Reading a nanobody interface through its mutations

A glutamate on a helix near the start of the target's chain stands out at this site, with aromatic and hydroxyl-bearing side chains of the binder gathered around it. The target is a phage integrase SAM-like domain-containing protein from Bacteroides, possibly just one domain of it, and the binder is a 123-residue nanobody. Nothing here is measured in an assay: the structures and all effects on binding are a model's predictions.

Target sequence: MKQKLLLEMLSSTILELRANGQWGTAHVYRSARNSFSAFNDDKDIPFCKLNPNLLKRFEIYLRQRRCSWNTVSTYMKVLRAVYNRAVDNGYALYIPRLFRHVHTSVCADQRRSLDASDIGNFYR

Starting nanobody: EVQLVESGGRLVRTGGSLRLSCAASGFISSLKNMGWFRQAPGKEREVVAAIFSSTGSTTHASFVKGRFTISRDNAKNTVYLQMNSLKPEDTAVYYCAANGRYKSDGEDEFDYWGQGTQVTVSS

In silico complex, binder last:
């Protein structure tokens, strides 16, 4: 199995998105990559080191930095998309329920939710 | 601090080939990624290719796929852009770029930039 690293794959995906004119999506991916890098002291990790506990610690980190639940969900969706791409390309093994305990969808809370579907559509 | 110096830009005919070089100096042990950008007159700067130091992985923009190849000589701390099958639309100033971390405060993804080297492709 060819080893790939999370931050490198995020970085290459950002550049691909920019080269294809998908500036908004590239900006979202960059924000997620920058936040994970800060969380992990600018150290990359192989995809085999992703696990539910690590992702939960990243979620807690984002909330401590006052990120909204919509932002947390957006960043988790980015990580999931890159992870799924890595699995599809044979760079990583499937890990059941990896994202089960973190927010990966737009929050439906009443105080947050009237525009939630519009935000989700922007990032899809 | 890191300094990047590009070289190799010149006038070439359509269909020709050219190799650009970017020599890095200074505090280069911290560098993670290096890349090439280009900017044609009146256009925004755009990514051409990048190389990532920890795996040697490369990324190329779709508009140069199969024609341009980025490579690195770690012993010389130099990154190259081999440009084949050149077209008039490849005419631009080509910039080398680098960063020492996996995040960037700027939209261009890189913190250090060279002065640029002019590539002109004539018909």
């Amino acid at each position: 199995m060819k080893q790939k690293l999370l931050l490198e794959m995020l970085s290459s995906t950002i550049l691909e998105l920019r080269a294809n004119g998908q500036w908004g999506t590239a900006h979202v991916y960059r924000s997620a990559r920058n936040s994970f890098s800060a969380f992990n002291d600018d150290k990359d990790i192989p995809f085999c080191k992703l696990n539910p506990n690590l992702l939960k610690r990243f979620e807690i980190y984002l909330r401590q930095r006052r990120c909204s639940w919509n932002t947390v969900s957006t960043y988790m969706k980015v990580l999931r998309a890159v992870y799924n791409r890595a699995v599809d390309n044979g760079y990583a093994l499937y890990i059941p329920r990896l994202f089960r305990h973190v927010h990966t969808s737009v929050c439906a809370d009443q105080r947050r939710s009237l525009d939630a579907s519009d935000i989700g559509n922007f990032y899809r | 601090e890191v300094q990047l110096v590009e070289s190799g830009g010149r006038l070439v005919r359509t269909g020709g080939s050219l190799r650009l070089s970017c020599a890095a100096s200074g505090f280069i042990s911290s560098l993670k990624n290096m890349g090439w950008f280009r900017q044609a007159p009146g256009k925004e700067r755009e990514v051409v290719a990048a190389i990532f130091s920890s795996t040697g992985s490369t990324t190329h923009a779709s508009f140069v796929k199969g024609r341009f190849t980025i490579s690195r000589d770690n012993a010389k701390n130099t990154v190259y852009l081999q440009m084949n099958s050149l077209k008039p639309e490849d005419t631009a100033v080509y910039y080398c770029a680098a960063n020492g971390r996996y995040k960037s405060d700027g939209e261009d993804e890189f913190d250090y930039w060279g002065q640029g080297t002019q590539v002109t492709v004539s018909s």

That glutamate, Glu8, faces CDR2, the second of the nanobody's three binding loops, while CDR3 reaches the target's Arg30 and Arg33. Numbering is sequential, with no antibody scheme. Each variant is made from and compared with the reference, the best design so far, which at first is the starting nanobody.

In the binder's CDR3, Glu107 only grazes the target's Arg18 and Arg30. Is E107W good or bad for binding? Bad, the model predicts. The variant cannot be placed reliably, but a bulky neutral ring may suit these arginines less than a negative charge does.

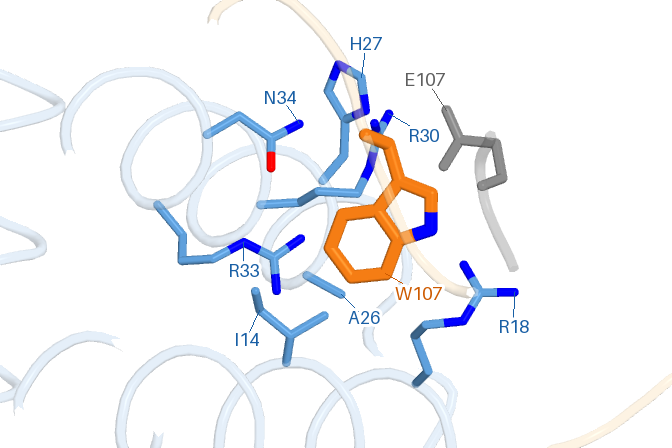
E107W laid onto the reference's pose, with the old side chain gray, the new one orange and target residues, including Arg18 and Arg30, blue. Throughout, dashed lines are the polar contacts of just the one model drawn; the text follows the consensus of the predictions, so the two can differ.

Thr55 in CDR2 rests against the target's Leu5 and Glu8 and hydrogen-bonds to the latter. Does T55N make the nanobody less effective at binding? Yes, it is predicted to be less effective. No trustworthy structure emerges. Asparagine can also form hydrogen bonds, so the loss may lie in threonine's branched shape and methyl group.

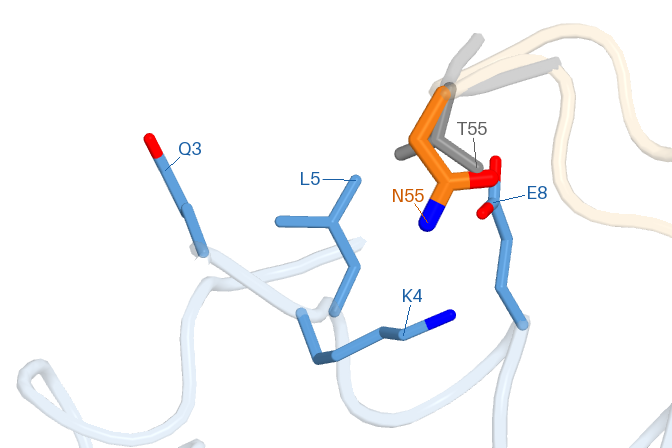
T55N laid onto the reference's pose, near target Leu5 and Glu8.

Glu109 in CDR3 forms salt bridges with the target's Arg30 and Arg33. Does the E109D variant gain or lose affinity? Neither: predicted affinity is about the same, and the reference stays. The shorter aspartate pairs only with Arg33, which suggests that the bridge to Arg30 is dispensable.

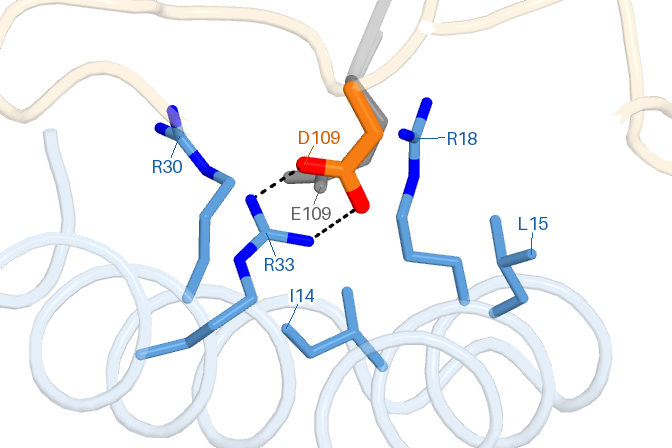
E109D with target residues including Arg30 and Arg33.

Lys32 in CDR1 brushes the target's Asp42. Would K32G hurt how the binder sticks? Yes, it is predicted to hurt. The binding geometry is left uncertain. Glycine removes a positive charge near an acid and loosens the backbone, and either could matter.

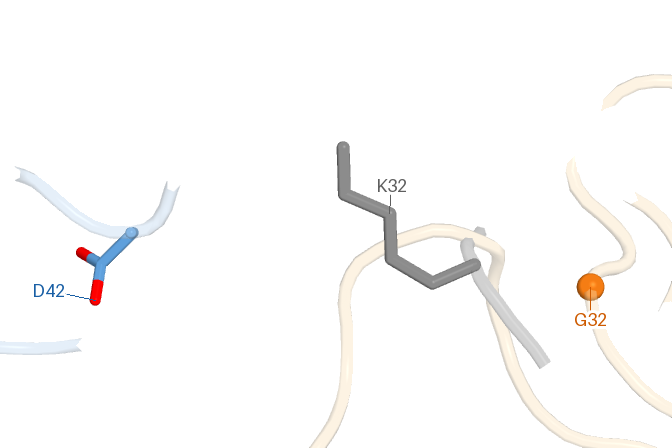
K32G beside target Asp42.

Ser54 in CDR2 hydrogen-bonds to the target's Glu8 through both backbone and side chain. Does S54A leave the target bound more firmly? Yes, more firmly in the model, and this variant becomes the reference. Ala54 keeps the backbone bond. The hydroxyl's bond evidently is not needed, perhaps because it fails to repay the cost of taking a polar group out of water.

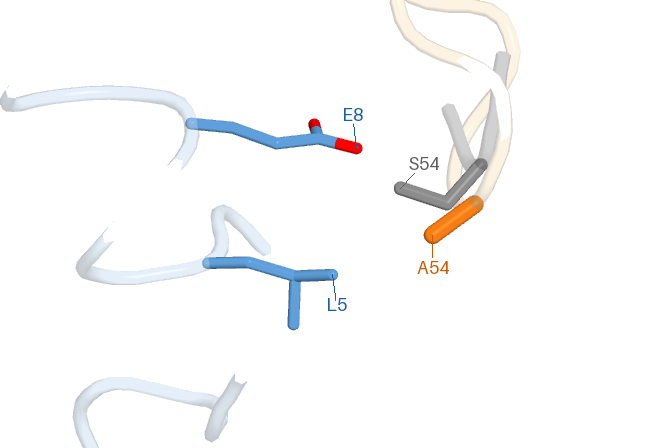
S54A with target Leu5 and Glu8.

Ser104 in CDR3 makes a backbone hydrogen bond to the target's Arg30. What does S104I do to affinity? It sharply reduces predicted affinity. The model finds no dependable arrangement. A backbone bond relies on the loop's shape, which a larger, branched side chain may disturb.

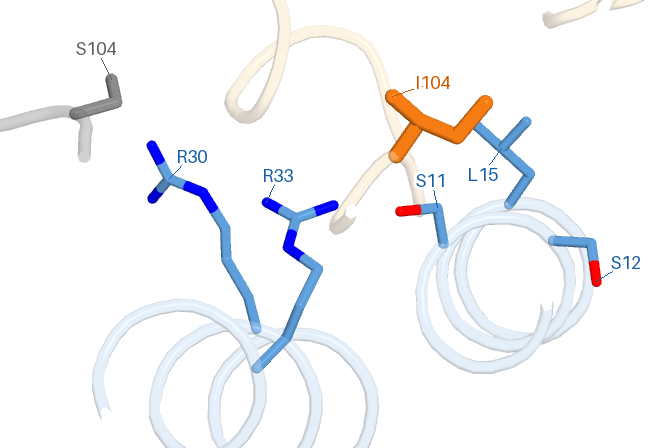
S104I laid onto the reference's pose, with target residues including Arg30 and Arg33.

Tyr102 in CDR3 lies against the target's Leu7, Arg33, Asn34 and Ser37 and hydrogen-bonds to Ser11. Is Y102V good or bad for binding? Very bad, by prediction. The new contacts cannot be read with confidence, but valine has neither the broad ring nor the hydroxyl and probably cannot span this patch.

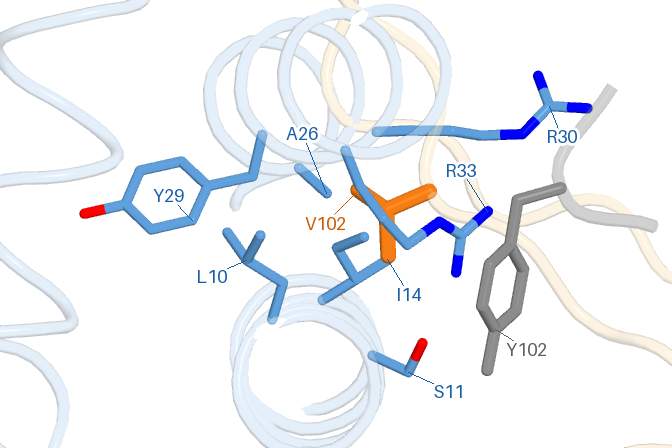
Y102V laid onto the reference's pose, with target residues including Ser11 and Arg33.

The binder's Ala54 holds the target's Glu8 by a backbone hydrogen bond. Does A54R render the binder less effective? Yes, computed binding is far weaker. There is no reliable pose to inspect. Arginine looks like a natural partner for glutamate, but its length may crowd a loop whose backbone already sits close to the target.

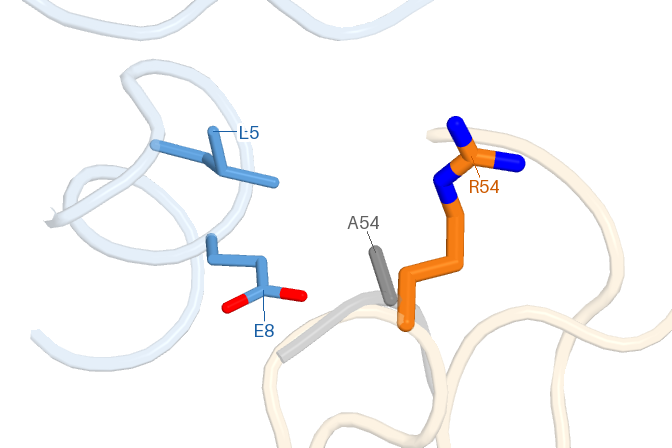
A54R laid onto the reference's pose, near target Leu5 and Glu8.

The binder's Tyr102 still covers the target's Leu7, Arg33, Asn34 and Ser37 and bonds to Ser11. Does the Y102T variant gain or lose affinity? It is predicted to lose a great deal. Its placement is unresolved. Threonine resembles valine with a hydroxyl in place of a methyl, so a hydroxyl without the ring's reach seems insufficient.

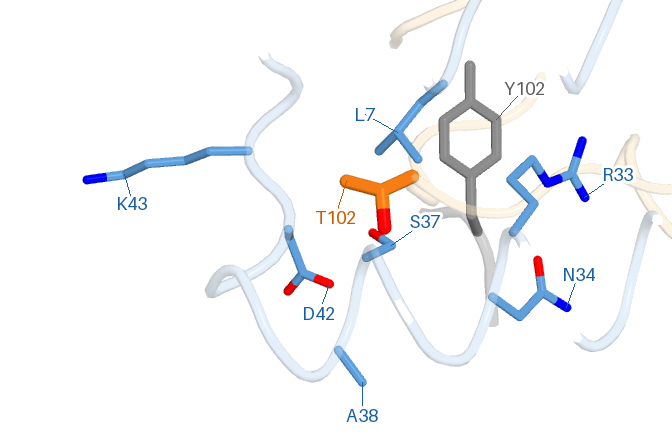
Y102T laid onto the reference's pose, near target Leu7, Arg33, Asn34 and Ser37.

Ala50 in CDR2 just reaches the target's Leu15. Would A50M hurt how the binder sticks? Yes, it is expected to hurt badly. No convincing complex results. Methionine could suit a leucine chemically, but light contact need not mean spare room, and the longer chain may collide with its neighbours.

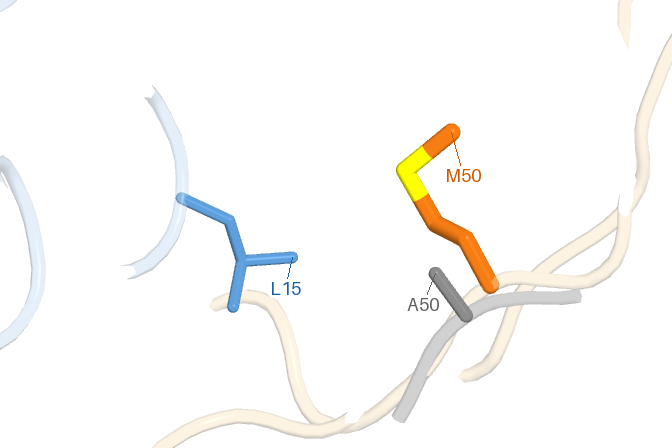
A50M beside target Leu15.

Asp108 in CDR3 makes a backbone hydrogen bond to the target's Arg30. Is the target held more firmly with D108E? Yes, the model expects a firmer hold, and the reference now carries S54A/D108E. Glu108 keeps the same bond and the same charge on a longer side chain, so the contacts do not explain the gain.

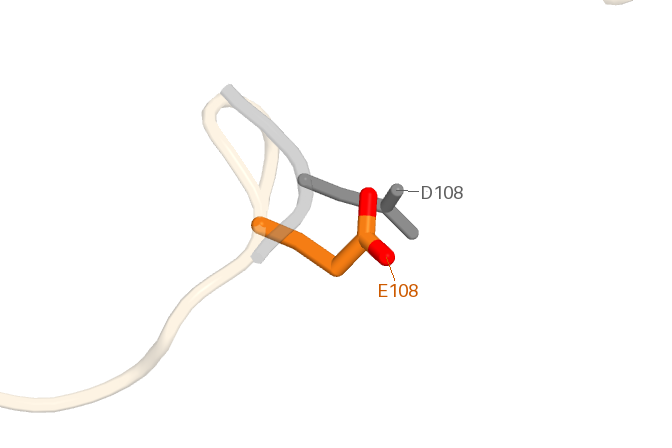
D108E, with no target residue near enough to be drawn.

Asn33 in CDR1 has only a glancing contact with the target's Ser11. What does N33M do to affinity? It raises predicted affinity greatly, making S54A/D108E/N33M the reference. Met33 meets Ser11 just as lightly, so direct contact offers no explanation. A flexible nonpolar chain might support the neighbouring CDR3, whose modelled contacts differ in this new reference, but that is conjecture.

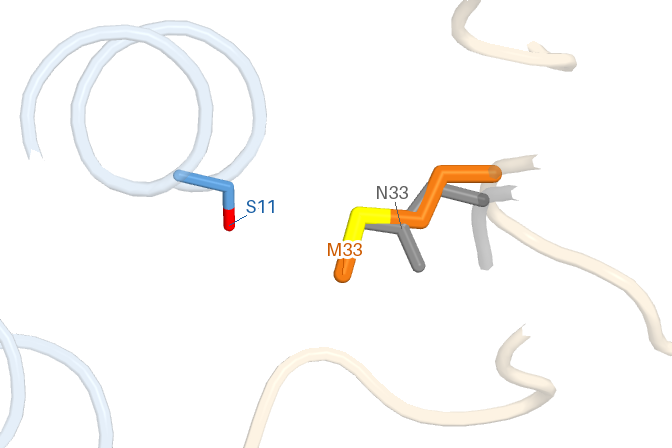
N33M beside target Ser11.

Next door, the binder's Lys32 still skims the target's Asp42. Is K32Y good or bad for binding? Very bad, according to the model. Tyr32 hydrogen-bonds to the backbone of target Leu7, and binder Ser57 settles against target Lys4, but the binder's Ala54 and Thr55 lose their backbone bonds to Glu8. The ring may gain its contact by displacing CDR2. Since glycine also fares worse here, the lysine itself may be useful too.

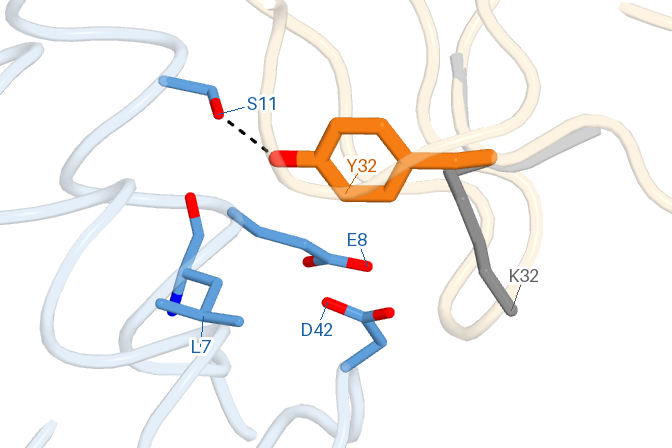
K32Y with target Leu7, Glu8, Ser11 and Asp42.

In this reference, the backbone of the binder's Ser104 bonds to the target's Asn34. Does S104N make the binder less effective? Yes, modelled binding is weaker. Asn104 keeps that bond, so the contacts leave the loss unexplained. Together with the isoleucine result, it suggests that this part of the loop prefers a small residue.

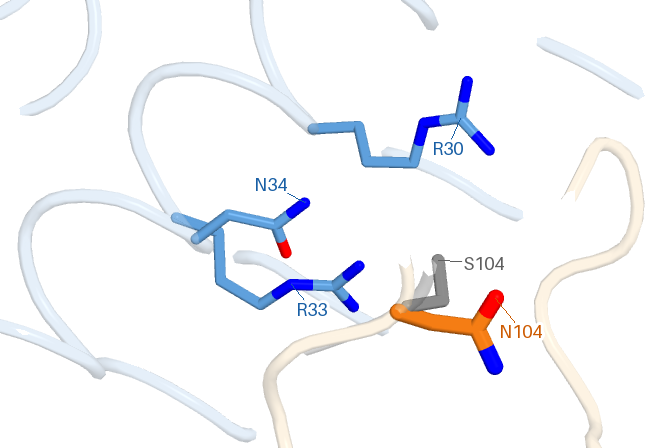
S104N with target Arg30, Arg33 and Asn34.

The binder's Glu109 now leans on the target's Ile14 and Leu15 while pairing with Arg30 and Arg33. Does the E109V variant gain or lose affinity? Neither, to judge by the prediction, and the reference is kept. Val109 gives up the salt bridges and nestles against target Ser11, Ile14 and Leu15. Elsewhere, binder Glu107 meets target His27, binder Glu108 gains packing and a salt bridge with target Arg18, and binder Ala54 loses its backbone bond to Glu8. Nonpolar contact and the new charge pairing plausibly offset the losses.

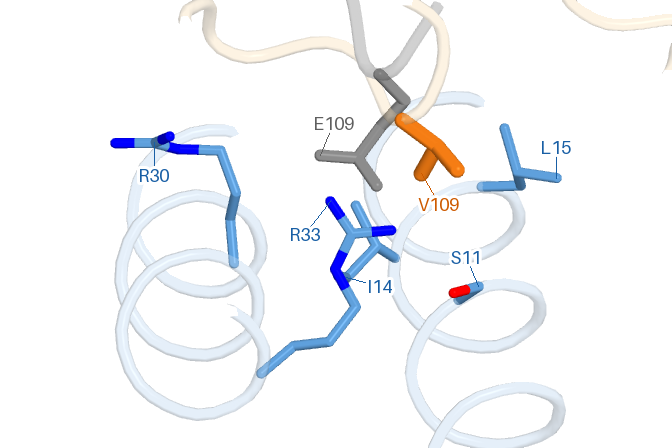
E109V with target Ser11, Ile14, Leu15, Arg30 and Arg33.

The binder's Tyr102 now sits against the target's Leu7, Glu8 and Asp44, with backbone hydrogen bonds to Arg33 and Asp42. Would Y102I hurt how the binder sticks? Yes, it is predicted to hurt severely. The model cannot settle on a binding mode. Hydrophobic character alone apparently does not replace a long, flat aromatic side chain.

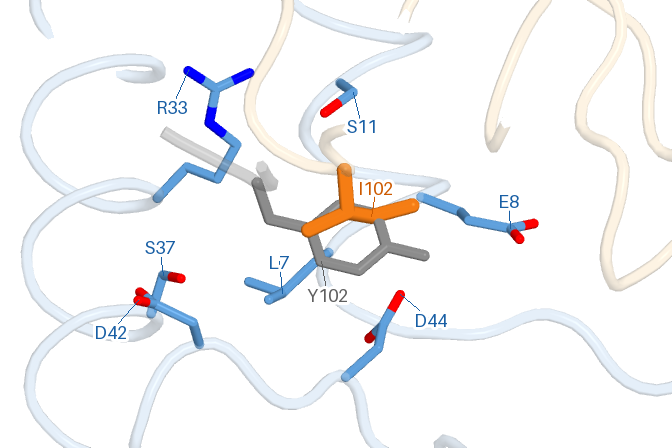
Y102I with target residues including Leu7, Glu8, Arg33, Asp42 and Asp44.

With the same tyrosine spanning the target from Leu7 and Glu8 to Arg33, Asp42 and Asp44, does Y102K leave the target bound more firmly? No, far less firmly in the model. Its pose is too uncertain to interpret. Lysine could complement the nearby acids, but any such attraction seems unable to make up for the missing ring.

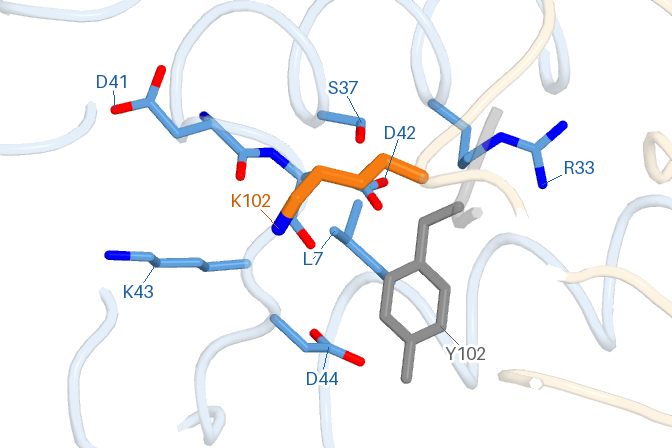
Y102K laid onto the reference's pose, near target Leu7, Arg33, Asp42 and Asp44.

Back in CDR2, Ala54 makes its backbone hydrogen bond to the target's Glu8. What does A54N do to affinity? It leaves predicted affinity about where it is, and alanine stays. Asn54 keeps the bond and adds contact with target Leu5. A modest neutral side chain seems to fit here without bringing a clear benefit.

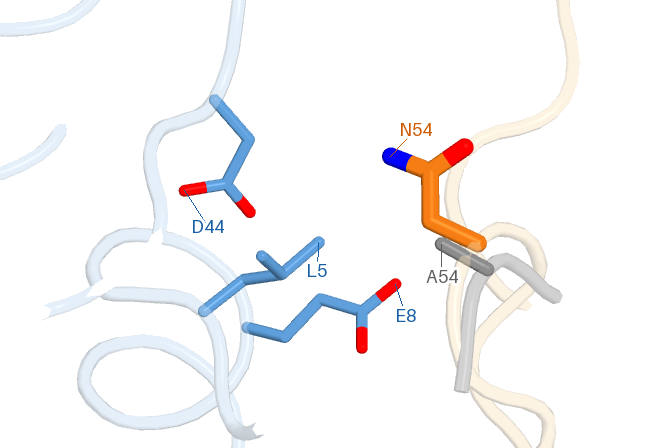
A54N with target Leu5, Glu8 and Asp44.

The best design overall is N33M/S54A/D108E. It is predicted to bind far better than the starting nanobody, and its interface is modelled with moderate confidence.

Final sequence: EVQLVESGGRLVRTGGSLRLSCAASGFISSLKMMGWFRQAPGKEREVVAAIFSATGSTTHASFVKGRFTISRDNAKNTVYLQMNSLKPEDTAVYYCAANGRYKSDGEEEFDYWGQGTQVTVSS

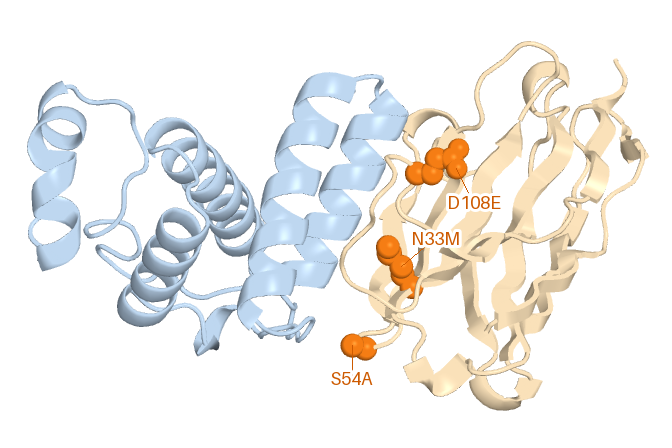
The whole final complex, with the target pale blue, the binder pale orange and the side chains changed by N33M/S54A/D108E as orange spheres.

The predictions favor a binder whose CDR2 fits closely around the target's Glu8. The binder's Phe52 covers target Glu8, Ser11 and Ser12, the backbone at binder positions 54 and 55 bonds to Glu8, and binder Thr59 bonds to Ser12. Threonine is preferred to asparagine at 55. At 54, alanine does better than serine, asparagine does about as well as alanine, and arginine is one to avoid.

In CDR3, they favor tyrosine at 102, where valine, threonine, isoleucine and lysine all fall far short, and a small serine at 104. The backbone from 104 to 107 bonds to the target's Asn34, Arg30 and Arg18. Glutamate is preferred to tryptophan at 107, where it pairs with Arg18, and to aspartate at 108. Position 109 accepts either acid or valine, probably because it faces both arginines and the target's nonpolar Ile14 and Leu15. The binder's Phe110 and framework Val47 also cover that leucine.

Binder positions that hardly meet the target matter as well. The predictions favor methionine at 33, lysine over glycine or tyrosine at 32, and alanine over methionine at 50. They argue against adding bulk at 50 or 104, and against giving up the ring at 102 for a seemingly complementary charge.